The target is an Lrp/AsnC family transcriptional regulator from Actinomycetes: MITGYRAIVDPAKLGLGITAHIRLRTSHAQLEQALALASRTPDITAIRRVTGEDCLLCDVHCSDARRLETIIDSLARFGPVTTALVLHDYSARALTPAPE

Starting antibody Fv (chains H: and L:, each numbered sequentially; target residues take no prefix): VH: QVQLVQSGAEVKKPGASVKVSCKAFGYTLTDSNIHWVRQAPGQGLEWVGWINPEYGNSRYAQKFQGRVTMTRDTSISTAYMELSRLRSDDTAVYYCARLRKGYNIYFDSWGQGTMVTVSS VL: DIQMTQSPSSVSASVGDRVTIACQASQYIDNQLNWYQQRPGKAPQLLIYAASNLQSGVPSRFSGSGSGTDFTLTINSLQPEDFATYYCQQDYESPFTFGGGTKLEIK

In silico complex, binder last:
Amino acid sequence: MITGYRAIVDPAKLGLGITAHIRLRTSHAQLEQALALASRTPDITAIRRVTGEDCLLCDVHCSDARRLETIIDSLARFGPVTTALVLHDYSARALTPAPE
Amino acid sequence: QVQLVQSGAEVKKPGASVKVSCKAFGYTLTDSNIHWVRQAPGQGLEWVGWINPEYGNSRYAQKFQGRVTMTRDTSISTAYMELSRLRSDDTAVYYCARLRKGYNIYFDSWGQGTMVTVSS
Amino acid sequence: DIQMTQSPSSVSASVGDRVTIACQASQYIDNQLNWYQQRPGKAPQLLIYAASNLQSGVPSRFSGSGSGTDFTLTINSLQPEDFATYYCQQDYESPFTFGGGTKLEIK
């Protein structure tokens, strides 16, 4: 079942020259607030809760380093952040159905 | 009820350091960030920085970067602010304040303030 | 840094008067503005958050309005306990700056 369609857009063509991934380690007590902040931050285009630690992964597309710093600092209130600046994006592959 | 109790007044000479404590009552210290705000005599309020007591990470206003250190001891529900290389213009009342739960930064509980006087 | 400009810096008023205090941000801050009251020798106390929401226990004679860059605190029917200094504060981005304060004095 197809759940939707979307264009693949080059963020640089939208003035979003910075692509980054932010890992936020946060507590159960602060998770809801961290999600609320991340969800209202327009530069954050995807948010994932991941296993292994109490952790959110945020995909960021923003205009410049100053804006990235602002986003990092706002999330850091809820725990340690680690930021990976994306230097090159090697294309995602299409989905393949599971064998069986 | 939530209460923040700070350490007593301090008199220091230029070049010294001061460490102000802020003990939390009526809530778990690690549930909310502690912010520090100062007020020079007859002047307005100036934000210094915050600490997340659960992880110990912090952020400081650029003006204080390199001179301020915020720490905590969760076993005694206490946050600390240490300011080094004191100057006469650091004379102020230093407040700790608790962030109300949420993503907005507004301070619903304040300590009573600690007067720090820097004079020769 | 976002500069917060309050006006007037002081105002003299009588009990029963209506007083209006303005706060202007140097850039867009949406509704992320808070108001505090500080009585002499005391710590500040939160009055209003998110521009217009009254903190629990604050009398209804206090109200806040505004968005973007221009904000207003209004005190209707001034009471003796309202003579204090009032500060606005933005929470849009770090550093979380305060206005210079408005001292409300009894006439």

All structures and binding effects here come from computation, not measurement.

Problem: Is the variant with H:Asn57Asp, H:Arg59Lys and H:Asn104Arg predicted to outperform the starting design at binding?

Solution: No, it is predicted to underperform by far. In the starting CDR-H2, H:Asn57 hydrogen-bonds to the backbone of target Ala76 and Gly79, and H:Arg59 forms a salt bridge with Asp73. In CDR-H3, H:Asn104 only grazes Arg77. The variant has no reliable pose. Aspartate lacks asparagine's hydrogen-bond donor and lysine has less reach than arginine, but neither can be singled out. The start remains the incumbent, the best design so far.

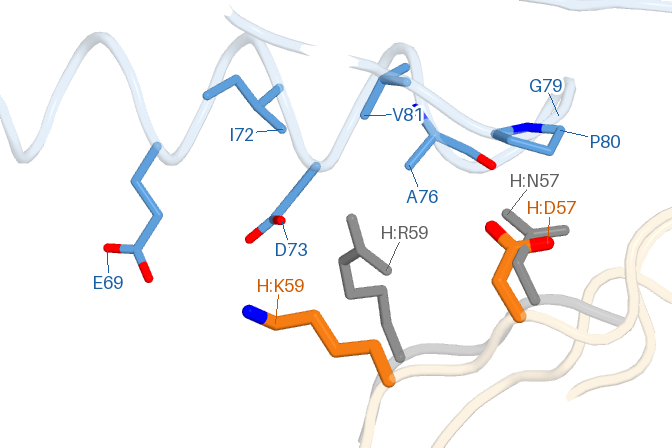
H:Asn57Asp and H:Arg59Lys are overlaid on the earlier pose near Asp73, Ala76 and Gly79, with old side chains gray, new ones orange and target residues blue. Here and below, any dashes link polar atoms that lie close in one sampled model; some don't hold up in repeat predictions, and the text doesn't count them.

Problem: If the incumbent carried H:Tyr103Phe and H:Asn104Thr, would its predicted binding get stronger?

Solution: No, it is predicted to weaken sharply. H:Tyr103 in CDR-H3 rests against the helical residues Ala36, Leu37 and Arg40, and its backbone bonds to Arg77. Phenylalanine keeps the ring and H:Asn104 hardly meets the target, so the contacts do not explain why this variant cannot be placed confidently.

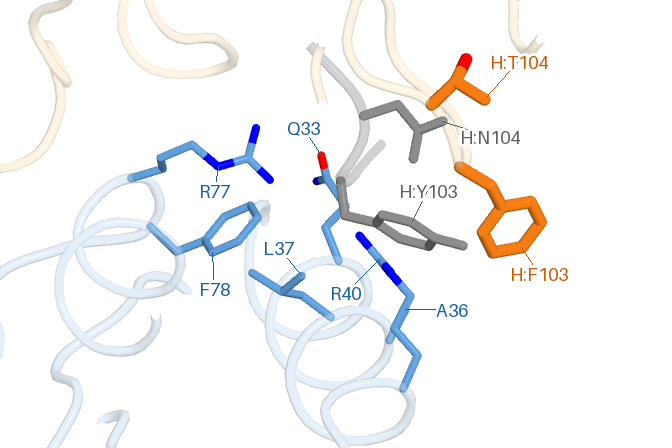
H:Tyr103Phe and H:Asn104Thr are overlaid on the earlier pose near Ala36, Leu37, Arg40 and Arg77.

Problem: Does H:Tyr55Asn hurt predicted binding?

Solution: Yes, it hurts predicted binding severely. This CDR-H2 tyrosine lies against Arg25, Thr26, Gly79 and Pro80 and hydrogen-bonds to the backbone of Thr26 and Ser27. No dependable pose emerges with asparagine, which is probably too small and polar to cover this patch as a ring does.

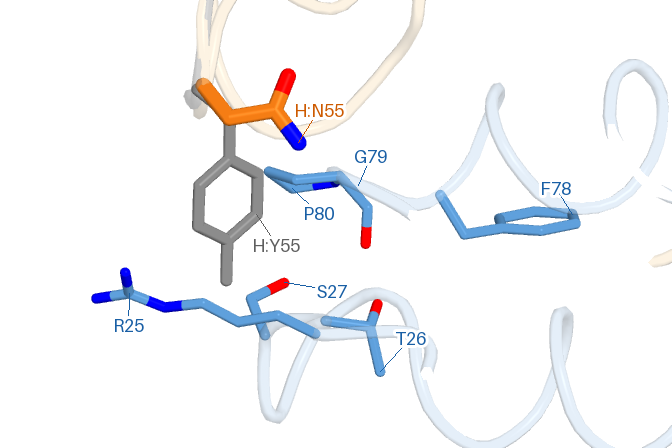
H:Tyr55Asn is overlaid on the earlier pose beside Arg25, Thr26, Ser27 and Pro80.

Problem: Is the variant with H:Tyr55Leu, H:Tyr103Asn and H:Asn104Asp worth synthesizing for tighter binding?

Solution: No, it is expected to bind far worse. It removes the rings facing both the Pro80 patch and the Ala36 helix, adds a negative charge to CDR-H3, and leaves the binding mode uncertain. Lost packing is a plausible cause, though this round cannot separate the changes.

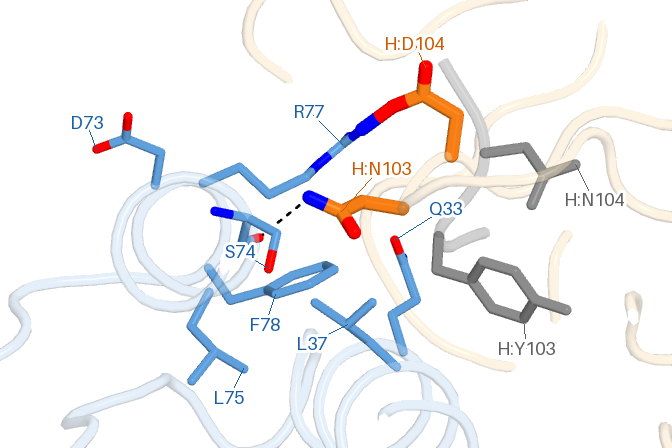
H:Tyr103Asn and H:Asn104Asp appear with Gln33, Leu37, Arg77 and Phe78.

Problem: Is the H:Ile105Phe variant predicted to outperform the incumbent?

Solution: Yes, it outperforms in the prediction and becomes the incumbent. Isoleucine at this CDR-H3 position leans on Arg77, whereas phenylalanine reaches Gln33, Leu37, Arg40 and Phe78. The larger ring probably fills the space between these helical residues better. Elsewhere, H:Asn52 and the H:Thr30 backbone gain hydrogen bonds to Gln30, and H:Asp31 meets Ala29. H:Tyr103 gives up its Leu37 contact and its backbone bond to Arg77.

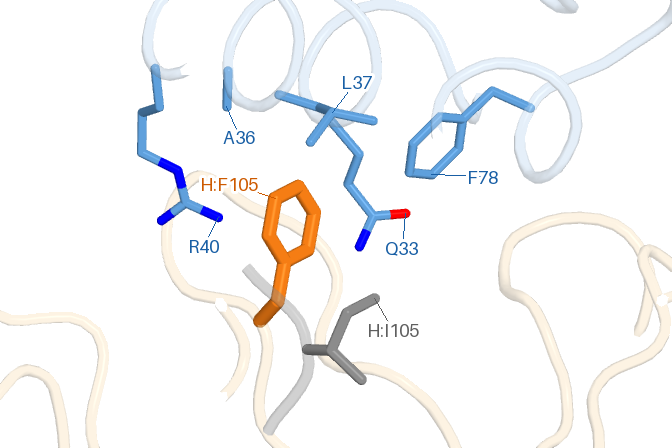
H:Ile105Phe appears among Gln33, Leu37, Arg40 and Phe78, with the old binder overlaid on the new pose.

Problem: If the incumbent carried H:Leu99Pro, would its modelled binding get stronger?

Solution: No, modelled binding would weaken greatly. H:Leu99 only brushes Gln33 and Arg77, so its contacts hardly account for the loss of a reliable pose. Proline restricts the backbone and removes an amide hydrogen, which may distort the base of CDR-H3.

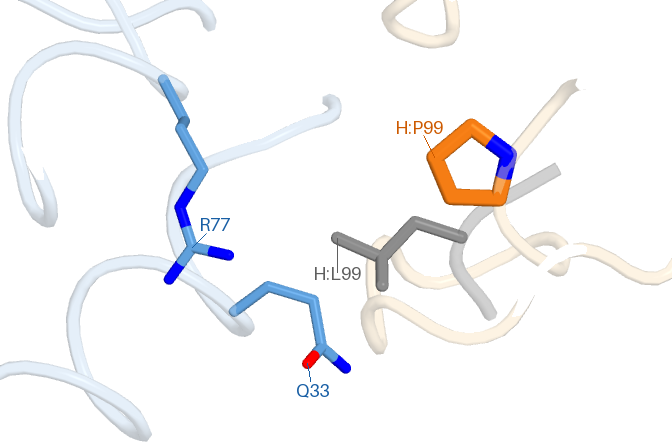
H:Leu99Pro is shown with Gln33 and Arg77.

Problem: Do H:Asn33Glu, H:Lys101Ser and L:Ser94Asn together hurt predicted binding?

Solution: Yes, predicted binding suffers badly. H:Asn33 in CDR-H1 hydrogen-bonds to the Arg77 backbone, while H:Lys101 skims Ala29 and Gln33, and L:Ser94 skims Ser74. The variant cannot be placed with confidence. Glutamate is longer than asparagine and cannot donate that bond, but the other changes may share the blame.

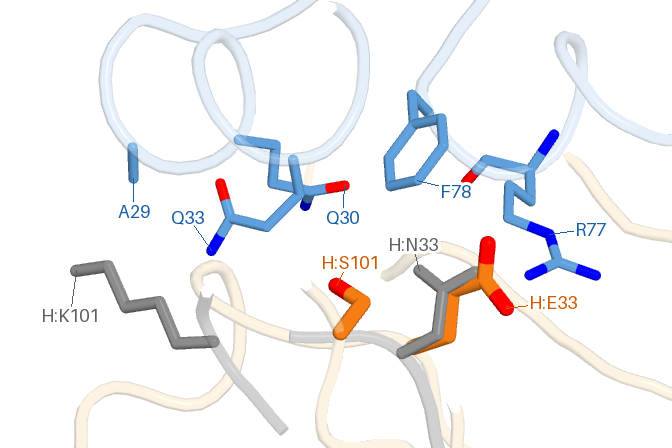
H:Asn33Glu and H:Lys101Ser appear with Ala29, Gln33 and Arg77.

Problem: Is the variant with H:Thr30Lys, H:Gly102Asn and H:Asn104Met worth making if tighter binding is the goal?

Solution: No, its computed binding is far worse. In the incumbent, H:Thr30 bonds to Gln30 through its backbone, H:Gly102 lightly touches Glu32 and Gln33, and H:Asn104 has no lasting target contact. These contacts do not explain why no trustworthy pose results, though CDR-H3 may need its glycine or asparagine to hold its shape.

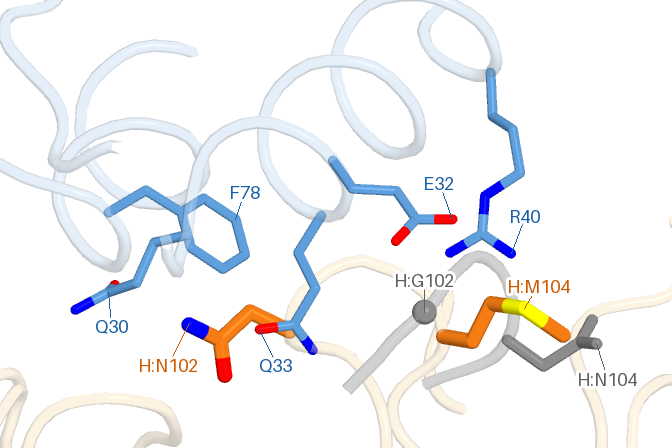
H:Gly102Asn and H:Asn104Met are overlaid on the earlier pose near Glu32, Gln33 and Arg40.

Problem: Is the variant with H:Tyr55Phe and H:Tyr103Glu predicted to outperform the incumbent?

Solution: Yes, by a wide predicted margin, and both changes carry forward. H:Phe55 loses the hydrogen bond to the Ser27 backbone but packs against Arg25 and Ser27 as well as Thr26, Gly79 and Pro80, suggesting that the ring matters more than the hydroxyl. H:Glu103 keeps the Ala36 contact and a backbone bond to Arg40, and lies against Glu32 despite their like charges. H:Asn33 gains a bond to Gln30 as H:Thr30 loses one, and H:Leu99 settles against Phe78. Neither change can take sole credit.

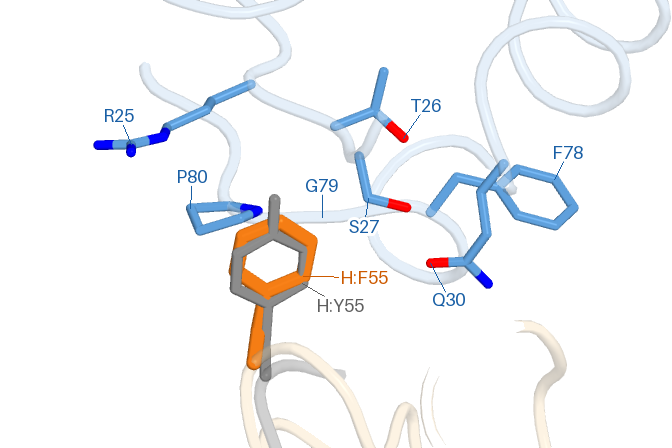
H:Tyr55Phe is shown with Arg25, Thr26, Ser27, Gly79 and Pro80.

Problem: If the incumbent carried H:Leu99Tyr, would its predicted binding get stronger?

Solution: No, it is predicted to weaken instead. Tyrosine trades leucine's Phe78 contact for packing and a hydrogen bond with Arg77. H:Phe105 loses contact with Arg77, and the Gln30 bond passes from H:Asn33 back to H:Thr30. The bulkier side chain may disturb its neighbours more than the new bond repays.

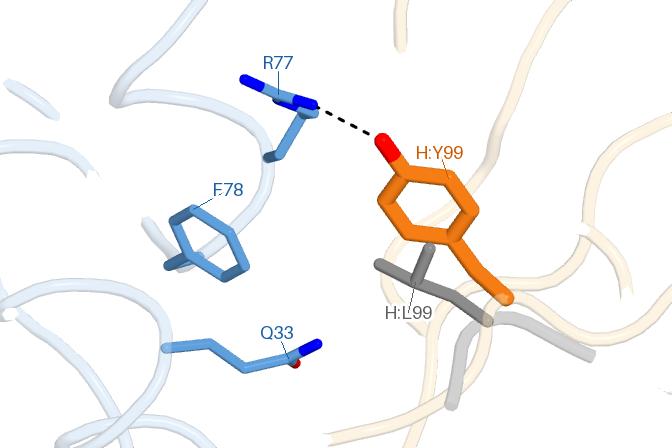
H:Leu99Tyr appears with Gln33, Arg77 and Phe78.

Problem: Do H:Phe55Ile and H:Arg59Asn hurt modelled binding?

Solution: Yes, modelled binding falls steeply, and no convincing pose remains. Branched isoleucine probably cannot reproduce the flat ring's fit over the Pro80 patch, and neutral asparagine cannot keep the salt bridge to Asp73. Either loss, or both, could be responsible.

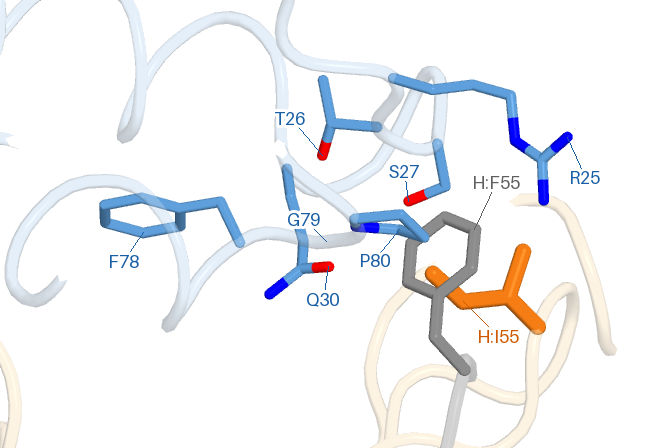
H:Phe55Ile is shown with Arg25, Ser27, Gly79 and Pro80.

Problem: Is the variant with H:Asn33Ile, H:Glu103Lys and L:Phe96Trp worth synthesizing for tighter binding?

Solution: Yes, likely so: it is predicted to bind better and becomes the incumbent. H:Ile33 exchanges hydrogen bonds with Gln30 and the Arg77 backbone for packing against Arg77 and Phe78. H:Lys103 still touches Glu32 and Ala36, ending the like-charge pairing but losing the backbone bond to Arg40. In CDR-L3, L:Trp96 keeps the Arg77 contact and adds Ser74. H:His35 now packs against and bonds to Arg77, which H:Phe105 no longer touches, and H:Thr30 regains Gln30. Snugger enclosure of Arg77 and better charge matching may both help, but no change is isolated.

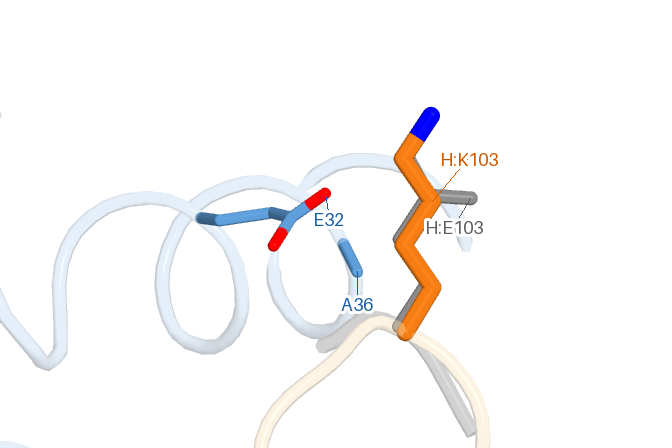
H:Glu103Lys appears beside Glu32 and Ala36.

Problem: Is the H:Asn52Ser variant predicted to outperform the incumbent?

Solution: No, it is predicted to fall far short. The amide of H:Asn52 in CDR-H2 links Gln30 and the Arg77 backbone through hydrogen bonds. Serine is probably too short to span the two, and the variant finds no reliable placement.

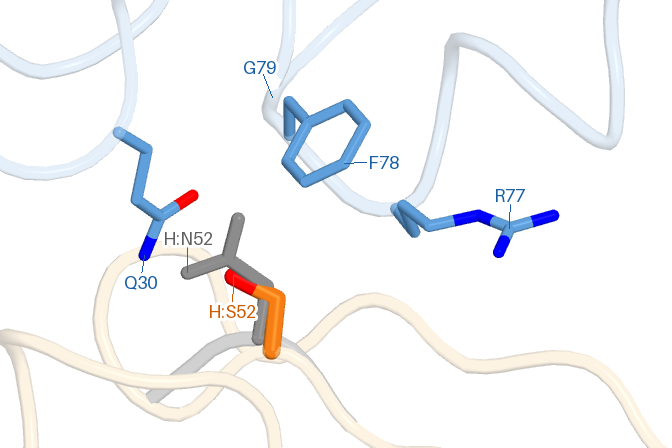
H:Asn52Ser is shown with Gln30, Arg77 and Phe78.

Problem: If the incumbent carried H:Gly102Thr and L:Trp96Leu, would its computed binding get stronger?

Solution: No, computed binding would be much weaker. The backbone bond from H:Gly102 to Gln33 dwindles to a faint touch with threonine. L:Leu96 makes no lasting contact where tryptophan covers Ser74 and Arg77, and H:His35 and H:Leu99 also let go of Arg77. The enclosure around that arginine seems to loosen, though each change's share is unknown.

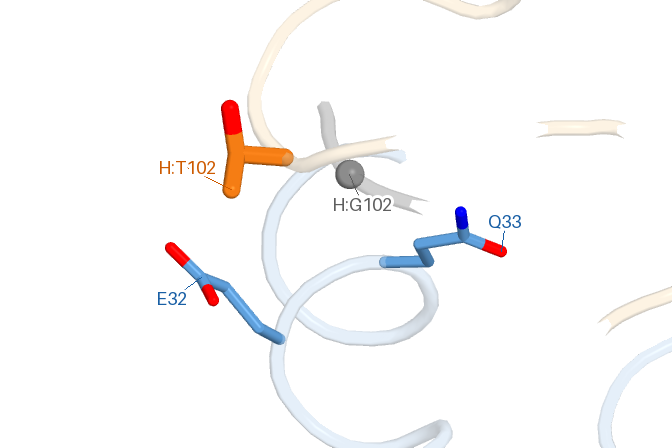
H:Gly102Thr appears beside Glu32 and Gln33.

Problem: Does H:Trp50Glu hurt predicted binding?

Solution: Yes, it hurts predicted binding. This CDR-H2 tryptophan packs against Ala76 and Arg77, while glutamate forms a salt bridge with Arg77. However, Arg77 then lies near the like-charged H:Arg59 and loses H:His35, and H:Phe55 loses Ser27. The new charge pair apparently cannot make up for the broad ring.

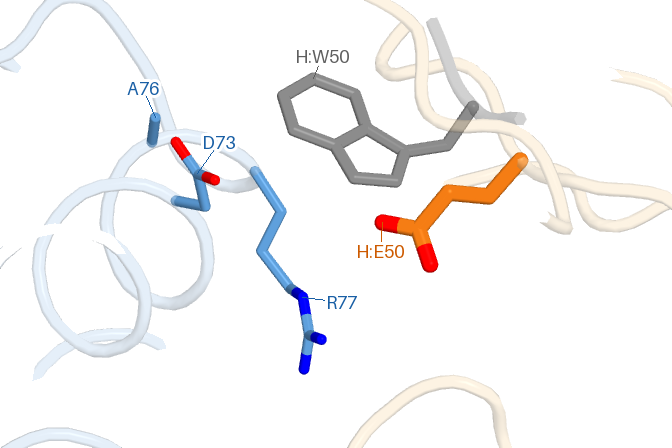
H:Trp50Glu is shown with Asp73, Ala76 and Arg77.

The best design overall carries H:Asn33Ile, H:Tyr55Phe, H:Tyr103Lys, H:Ile105Phe and L:Phe96Trp, and is predicted to bind far better than the start.

Final sequence: VH: QVQLVQSGAEVKKPGASVKVSCKAFGYTLTDSIIHWVRQAPGQGLEWVGWINPEFGNSRYAQKFQGRVTMTRDTSISTAYMELSRLRSDDTAVYYCARLRKGKNFYFDSWGQGTMVTVSS VL: DIQMTQSPSSVSASVGDRVTIACQASQYIDNQLNWYQQRPGKAPQLLIYAASNLQSGVPSRFSGSGSGTDFTLTINSLQPEDFATYYCQQDYESPWTFGGGTKLEIK

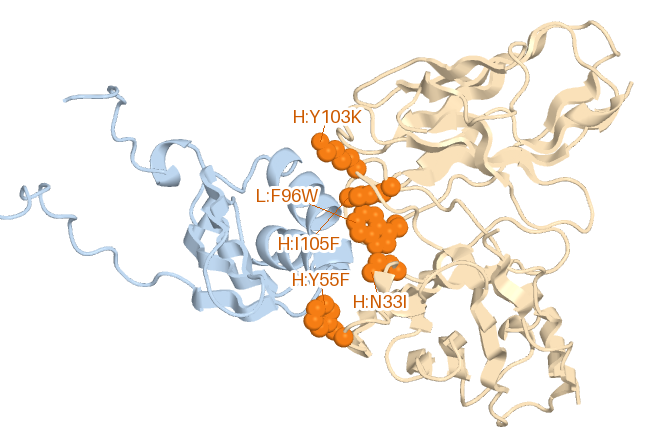
The final complex shows the target in pale blue and the binder in pale orange, with side chains that differ from the start as orange spheres.

Against this target, the predictions favor surrounding Arg77 and Phe78 with largely nonpolar side chains: H:Ile33, H:Trp50, H:Leu99 and L:Trp96, with H:His35 adding a hydrogen bond. They also favor phenylalanine at H:105, among Leu37, Arg40 and Phe78, and an aromatic ring at H:55, over Arg25 to Ser27, Gly79 and Pro80.

The favored polar contacts are H:Asn52 to Gln30 and the Arg77 backbone, H:Asn57 to the Ala76 backbone, the H:Gly102 backbone to Gln33, and H:Arg59 to Asp73. Of these, only H:Asn52 is tested alone. L:Glu93, never varied, adds a salt bridge to Arg67. H:103 needs no ring, and lysine there plausibly suits Glu32.

The predictions disfavor shortening H:Asn52, removing the rings at H:50 or H:55, and placing proline or tyrosine at H:99. Every variant altering H:Asn57, H:Arg59, H:Gly102 or H:Asn104 also fares much worse, although always alongside other changes, so keeping them is the cautious choice.